The target, a DUF4440 domain-containing protein from Streptosporangiales: MSVETELIELSERAWEANRHGDAEFYDRFLTEAPLSVSPWGIADDREAILKVFAANEHPYVRTEQSDHRVTMLGADGALHTSTVEIDVLMNGVDKQTMRVFATTVLVRRDGEWKAVLFQVTPAPAW

The starting design, a 63-residue minibinder: SKSVAKLKLKLKLPDNNEIVGFTVTAPDKEAKVIEEMYKYAKNSGNPEIIKEFLKDLILYLFQ

Modelled complex:
Amino acid sequence: MSVETELIELSERAWEANRHGDAEFYDRFLTEAPLSVSPWGIADDREAILKVFAANEHPYVRTEQSDHRVTMLGADGALHTSTVEIDVLMNGVDKQTMRVFATTVLVRRDGEWKAVLFQVTPAPAW
Amino acid sequence: SKSVAKLKLKLKLPDNNEIVGFTVTAPDKEAKVIEEMYKYAKNSGNPEIIKEFLKDLILYLFQ
């Protein structure tokens, strides 16, 4: 399996884990010093980041990735980007569809790829 | 030693006047920013400011 295919499949598993609030997946997937970048700041507290995933108050009900790109940063570093279509339920009933562009920075440690940084940006509404 | 805060937010959508509620868990520093931006957007009377806040909030909640 190529590194490109491996990282695309890992990204699919990560978005699946996100939909289900699977903090155990993210505990294994995140490095010891991860960054989560949002309009509200750059979160750098690993335990707080895991608690946010575990809360899972408003899970995505569908995510679909496209336009995958993997860029290597030497043998043990990579950038993954994709376009993600996301369905959410407003007030638990009204489906709303959004698009984002997602970036993940990864490092390989002991044969495993781990996330160092994650950020999304909204795509224009069409 | 709490590292996260929980917010309960409520917004009237500008396009159809439907009221939408959110429970938001965020790291302490980000939660303060969210609360400040929520108050600003809610009190602005400006549909575009409300829509931009809502977009950012939804994407944050579903990261």
């Amino acid at each position: 399996m190529s590194v490109e295919t491996e990282l695309i499949e890992l990204s699919e598993r990560a978005w699946e884990a996100n939909r289900h609030g699977d903090a155990e997946f993210y505990d294994r997937f995140l490095t010891e010093a991860p960054l989560s970048v949002s309009p509200w700041g750059i979160a750098d507290d690993r335990e707080a980041i895991l608690k946010v995933f575990a809360a899972n108050e408003h899970p995505y009900v569908r995510t679909e990735q496209s336009d995958h790109r993997v860029t290597m940063l030497g043998a043990d570093g990579a950038l993954h980007t994709s376009t993600v279509e996301i369905d959410v339920l407003m007030n638990g009933v009204d489906k709303q569809t959004m698009r984002v562009f997602a970036t993940t920075v990864l490092v390989r440690r002991d044969g495993e790829w781990k996330a160092v940084l994650f950020q999304v940006t909204p795509a224009p509404a069409w | 030693s709490k590292s996260v805060a929980k917010l309960k937010l409520k917004l009237k959508l500008p396009d159809n006047n439907e009221i939408v509620g959110f429970t938001v868990t965020a790291p302490d520093k980000e939660a303060k920013v969210i609360e400040e931006m929520y108050k600003y957007a809610k009190n602005s009377g400006n549909p575009e400011i409300i829509k931009e806040f809502l977009k950012d909030l939804i994407l944050y909640l579903f990261q």

The binder's two helices met around target W40, and the second also reached a hydrophobic patch formed by target V88, M90, M98, V100 and P122. Its strands lay against a target helix bearing A48, K51 and V52 and the loop that follows, while its C-terminal tail extended toward target N18 and S36. All structures and outcomes here were computed, with designs judged at the interface, and none was measured. Each mutant was built on the best binder so far, called the reference.

Computationally, the binder carrying Y60→F bound more favorably than the starting design, and it became the reference. The tyrosine had rested against target S38 and W40. Phenylalanine kept both and also reached target P39, V120 and P122. Dropping the hydroxyl probably let the ring settle among these nonpolar side chains without burying a polar group.

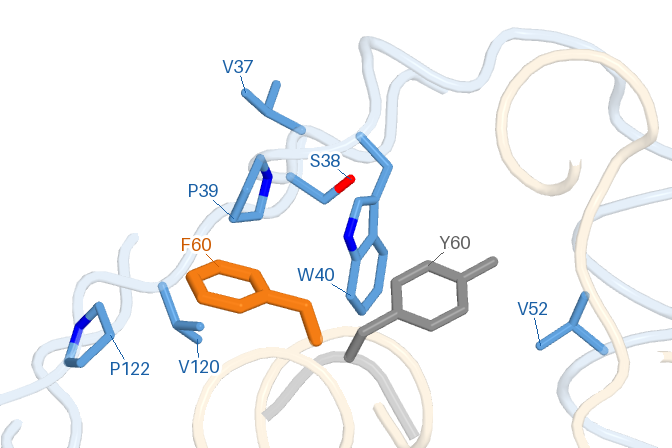
Y60→F beside target P39, W40, V120 and P122, with the old side chain in gray, the new one in orange and target residues in blue. Each close-up shows one of several predicted models, with close polar atoms joined by dashes; some don't hold up in repeat predictions, and the text doesn't count them.

With V20→Y + L59→W + L61→W, the binder was predicted to bind far less readily. V20 had touched target N91, L59 target M98, V100 and P122, and L61 target W40. The mutant could not be placed reliably, so crowding by the larger rings is only a guess.

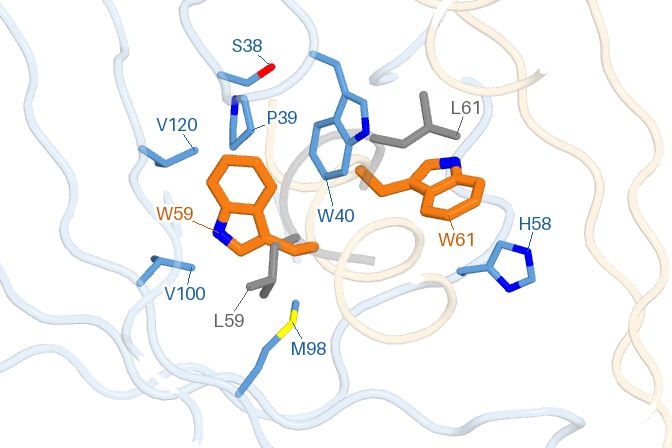
L59→W and L61→W with target W40, H58, M98 and V100.

Q63→T, compared with the reference, was predicted to reduce affinity. Glutamine had leaned on target F118, whereas threonine only grazed target S36 and V52. The shorter, branched side chain may have lacked the reach to hold the tail's end in place.

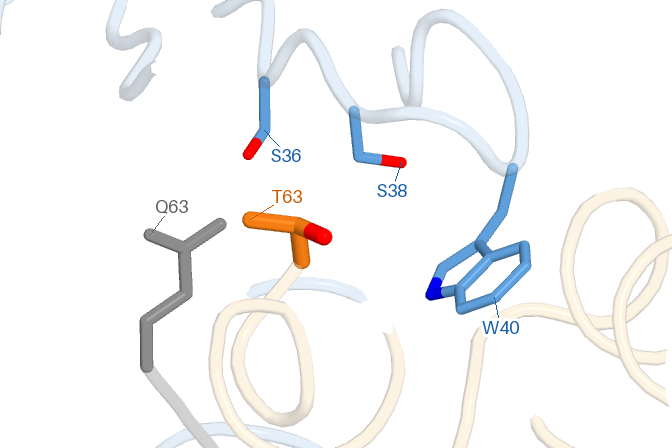
Q63→T near target S36, S38 and W40, with the old binder superimposed on the new pose.

L59→I + L61→K appeared to improve modelled binding, and both were carried forward. I59 kept leucine's backbone hydrogen bond to target Y60 and its packing against target M98 and P122. Position 61 left target W40 to lie along target Y60 and hydrogen-bond to the backbone of target E57, a job suited to lysine's long stem and amine tip. Binder F60 also gained a backbone hydrogen bond to target W40, and binder K29 a salt bridge to target D44. Neither mutation was tested alone.

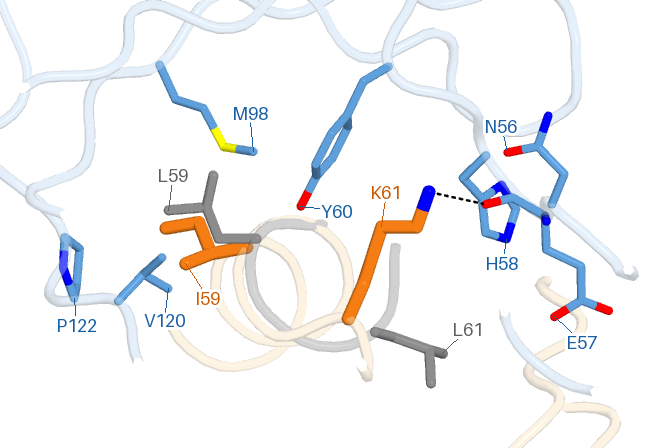
L59→I + L61→K with target E57, Y60, M98 and P122.

A26→L + I34→V + L57→E was expected to bind far more loosely than the reference. A26 had only brushed target V52, while I34 and L57 had pressed against target W40. No dependable pose emerged. A charge beside that tryptophan is a plausible cost, though the other mutations may have contributed.

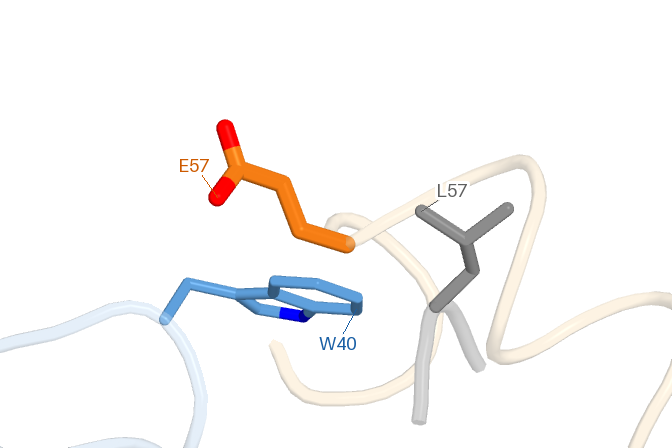
L57→E next to target W40.

In the computation, K2→L + A26→L + I58→M bound less favorably than the reference. Position 2 still had no lasting contact, and position 26 still skimmed target V52. Methionine at 58 kept target V88 and M98 but exchanged target M90 for the polar Q96, perhaps a poorer match. Neighboring binder I59 lost its backbone hydrogen bond to target Y60.

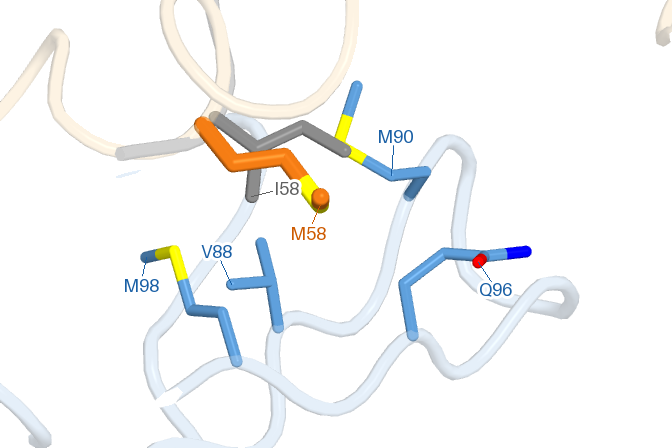
I58→M among target V88, M90, Q96 and M98.

Given D56→G, the binder was predicted to engage the target less readily. Aspartate's packing against target W40 gave way to a backbone hydrogen bond, while binder F60 lost its own bond to that residue. Glycine's flexibility may also have loosened the helix leading into the tail.

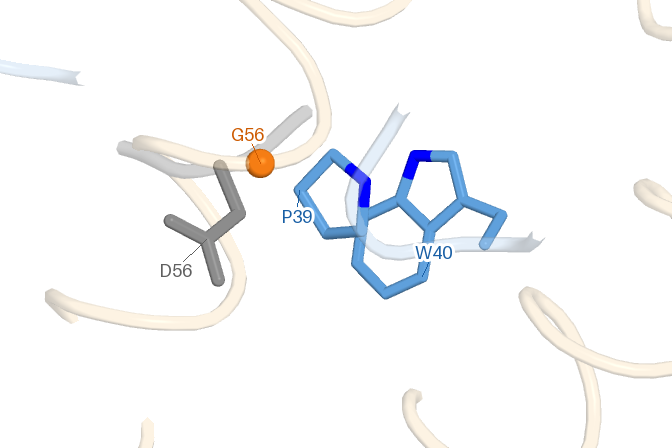
D56→G beside target P39 and W40.

Relative to the reference, V4→A + K6→Q lowered predicted affinity. Alanine still met target A48 and K51, and position 6 remained at the fringe of target E57. Farther off, binder Q63 lost its contact with target W15 and its hydrogen bond to target N18. Alanine offers less surface to bury, but the local contacts gave no clear explanation.

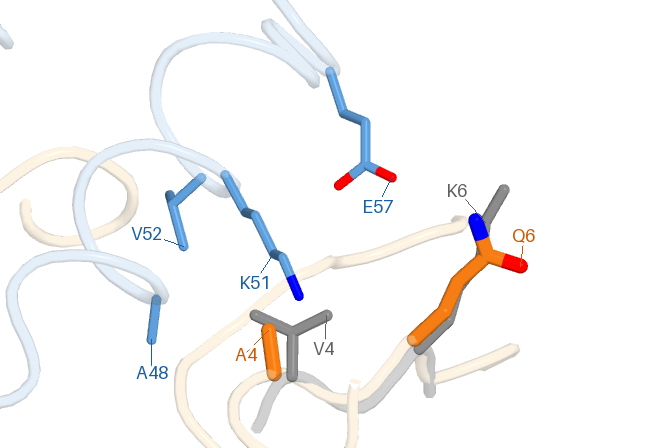
V4→A + K6→Q with target A48, K51, V52 and E57.

K2→W + F60→M appeared to impair modelled binding severely. Tryptophan gave the previously idle position 2 contacts with target D45 and E47. Methionine, however, retained only packing against target W40, giving up target S38, P39, V120 and P122 along with the backbone hydrogen bond. Together with Y60→F, this suggests that the pocket prefers a nonpolar ring, although F60→M was not isolated.

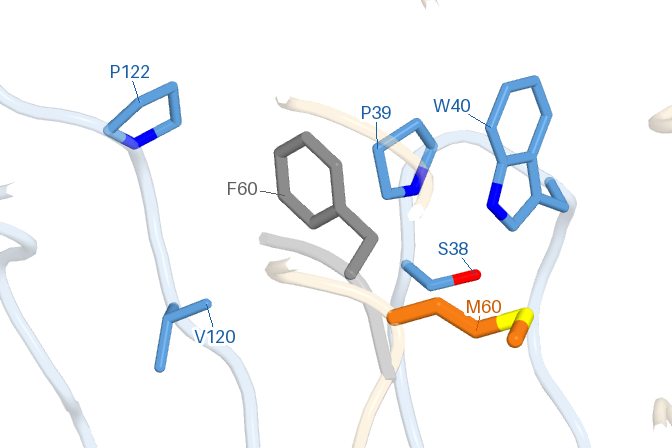
F60→M with target S38, P39, W40, V120 and P122.

T25→V came out of the prediction as a likely looser binder. Threonine had hydrogen-bonded to target E57 through both backbone and side chain. Valine, similar in shape but with a methyl in place of the hydroxyl, simply nestled against target V52, A55 and E57. Here, unlike at binder position 60, a hydroxyl seemed worth more than nonpolar packing.

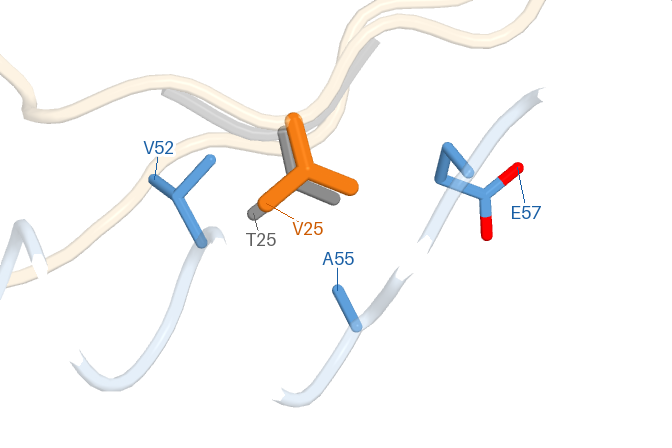
T25→V beside target V52, A55 and E57.

Computationally, the binder carrying T23→N + E30→P compared very unfavorably with the reference. T23 had made a backbone hydrogen bond to target H58, and E30 had sat against target W40 and A43. The mutant's position on the target was too uncertain to interpret. Proline may have distorted the first helix, and asparagine generally suits a strand less well than threonine.

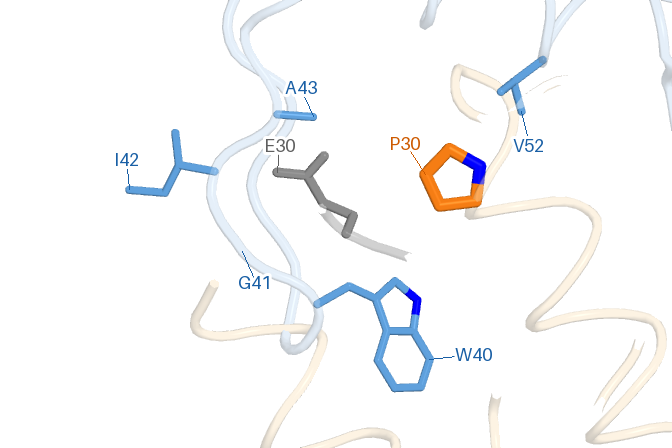
E30→P near target W40 and A43, with the mutant overlaid on the reference's pose.

With V24→I + M37→V + L57→S, the binder was expected to bind much less readily. Position 24 stayed marginal to target E57 and position 37 still touched target W40, but serine at 57 hardly reached the tryptophan that leucine had packed against. Binder F22 also lost target M90 and N91. A thinner hydrophobic surround for target W40 could account for part of the drop.

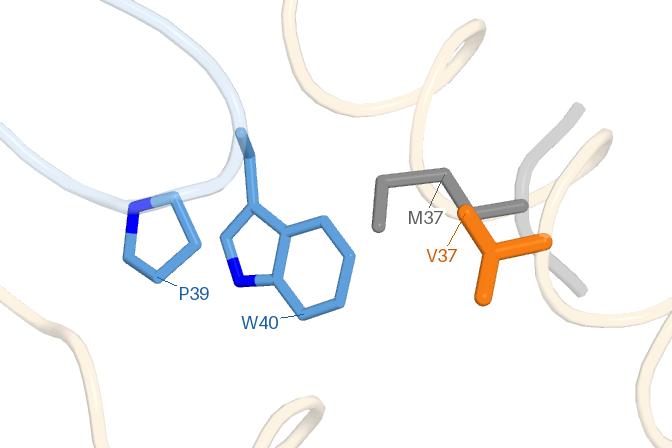
M37→V beside target P39 and W40.

S3→N + E18→K + G21→T was predicted to enhance affinity, and all three joined the reference. Serine had only skirted target D45 and A48, whereas asparagine settled on target A48 and hydrogen-bonded to target K51, which also gained a bond from binder S1. Position 18 had no stable contact before or after, and position 21 lost its backbone hydrogen bond to target N91. A better-anchored N-terminus is a reasonable reading, but the mutations' shares cannot be separated.

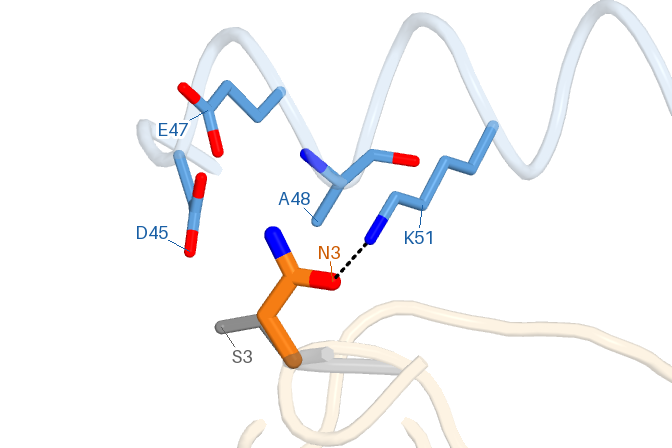
S3→N with target D45, E47, A48 and K51.

T23→N + D56→G + F62→L appeared to weaken computed binding greatly. Position 23 kept its backbone bond to target H58, and glycine again replaced packing against target W40 with a backbone bond. Position 62 moved from target W40, A43 and V52 to target W15, Y60, I86 and V120, while binder I59 lost its bond to target Y60. The rearranged tail's new contacts apparently did not repay the losses.

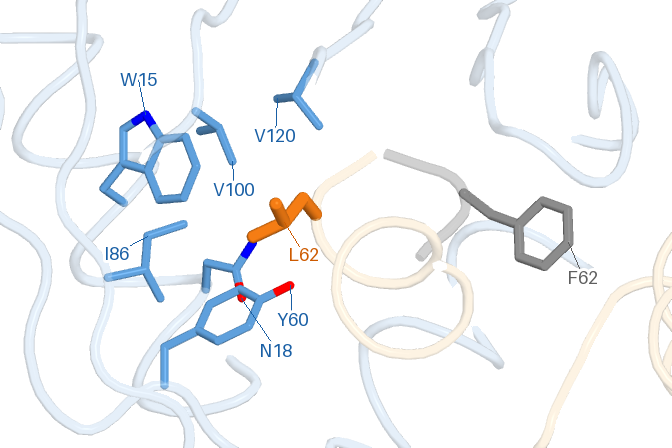
F62→L near target W15, Y60, I86 and V120, with the old binder superimposed on the new pose.

V33→N + L57→I + F62→L was modelled as far looser than the reference. Positions 33 and 57 both stayed on target W40, with asparagine adding a hydrogen bond to its backbone. Leucine at 62 kept only target V52, and binder Q63 lost its hydrogen bonds to target N18 and S36. A weaker grip by the tail may have outweighed the new bonding.

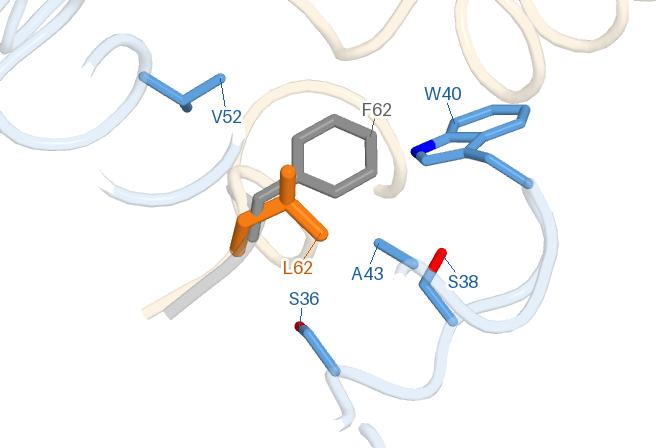
F62→L with target S36, S38, W40, A43 and V52.

In the calculations, I34→V + I58→P bound much less favorably than the reference. Valine still touched target W40, and proline retained target V88, M90 and M98 plus the backbone bond to target Y60, so these contacts do not explain the result. Proline, which lacks a backbone NH, may have strained the second helix. Binder S1 also let go of target K51.

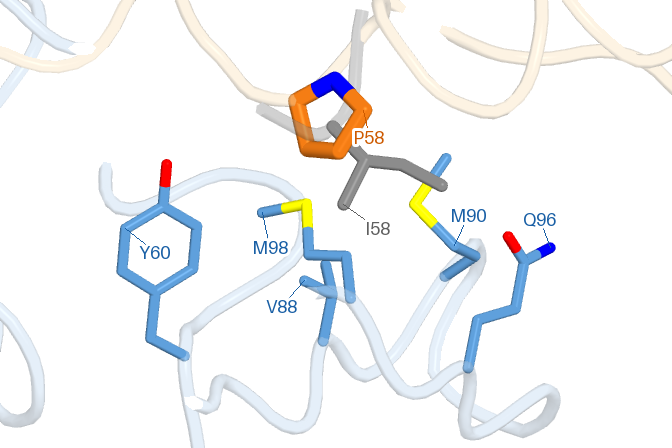
I58→P among target Y60, V88, M90 and M98.

Carrying F62→L alone, the binder was predicted to bind less readily. Phenylalanine had lain against target W40, A43 and V52, while leucine made only glancing contact with target S36, A43, V52 and F53. Hydrophobicity alone seemed insufficient without the ring's breadth. The loss was smaller than in the combinations containing F62→L, suggesting that their other mutations added costs.

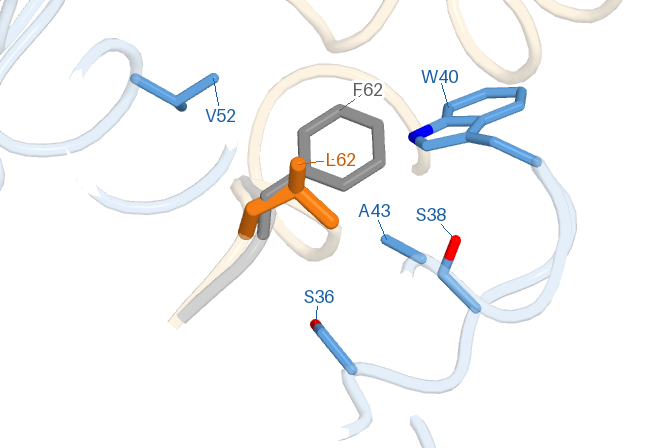
F62→L beside target W40, A43 and V52.

M37→F, set against the reference, was expected to reduce affinity. Either side chain met target W40, but the mutant lost the backbone hydrogen bonds from binder F60 to target W40 and from binder Q63 to target S36. A rigid ring may fit this spot less easily than flexible methionine, disturbing the tail.

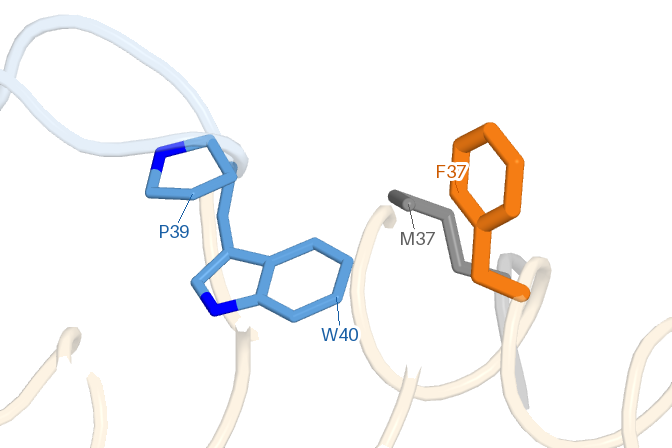
M37→F next to target P39 and W40.

K55→M appeared to impair predicted binding. Both residues rested on target M98, and binder L54 gained contact with target M90, but binder K61 lost its hydrogen bond to the backbone of target H58. The contacts leave the cause unclear, though making this position more hydrophobic evidently did not help.

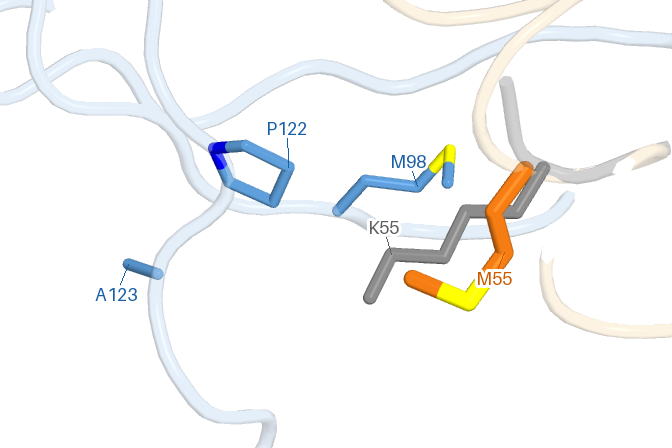
K55→M with target M98, P122 and A123.

The best design overall carried S3→N + E18→K + G21→T + L59→I + Y60→F + L61→K. It was predicted to bind far better than the starting design, with a confidently modelled interface.

Its sequence: SKNVAKLKLKLKLPDNNKIVTFTVTAPDKEAKVIEEMYKYAKNSGNPEIIKEFLKDLIIFKFQ

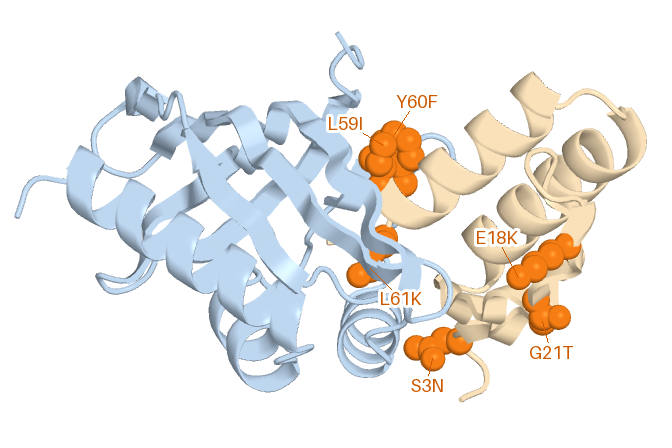
The whole final complex, with the target in pale blue, the binder in pale orange and side chains that differ from the start as orange spheres.

The predictions favor a binder that surrounds target W40 with well-fitted, mostly nonpolar side chains, here binder V33, I34, M37, F53 and L57, and covers the patch around target M98 with aliphatic residues such as I58 and I59. In the binder's tail, they favor phenylalanine at both 60 and 62, the first reaching target P39, V120 and P122, and the second target A43 and V52.

Around that core, they favor polar side chains with partners in reach: threonine at binder position 25 for target E57, and glutamine at 63 for target N18 and Y26. Lysine at 61, bonding to the target's loop backbone, and asparagine at 3, bonding to target K51, fit this picture, though both arrived with other mutations.

On the evidence of single mutations, the predictions argue against tyrosine at binder position 60, valine at 25, leucine at 62, threonine at 63, glycine at 56, phenylalanine at 37 and methionine at 55. Less directly, the combined mutations warn against proline in either helix, a small polar or charged residue at 57, and tryptophans at 59 and 61.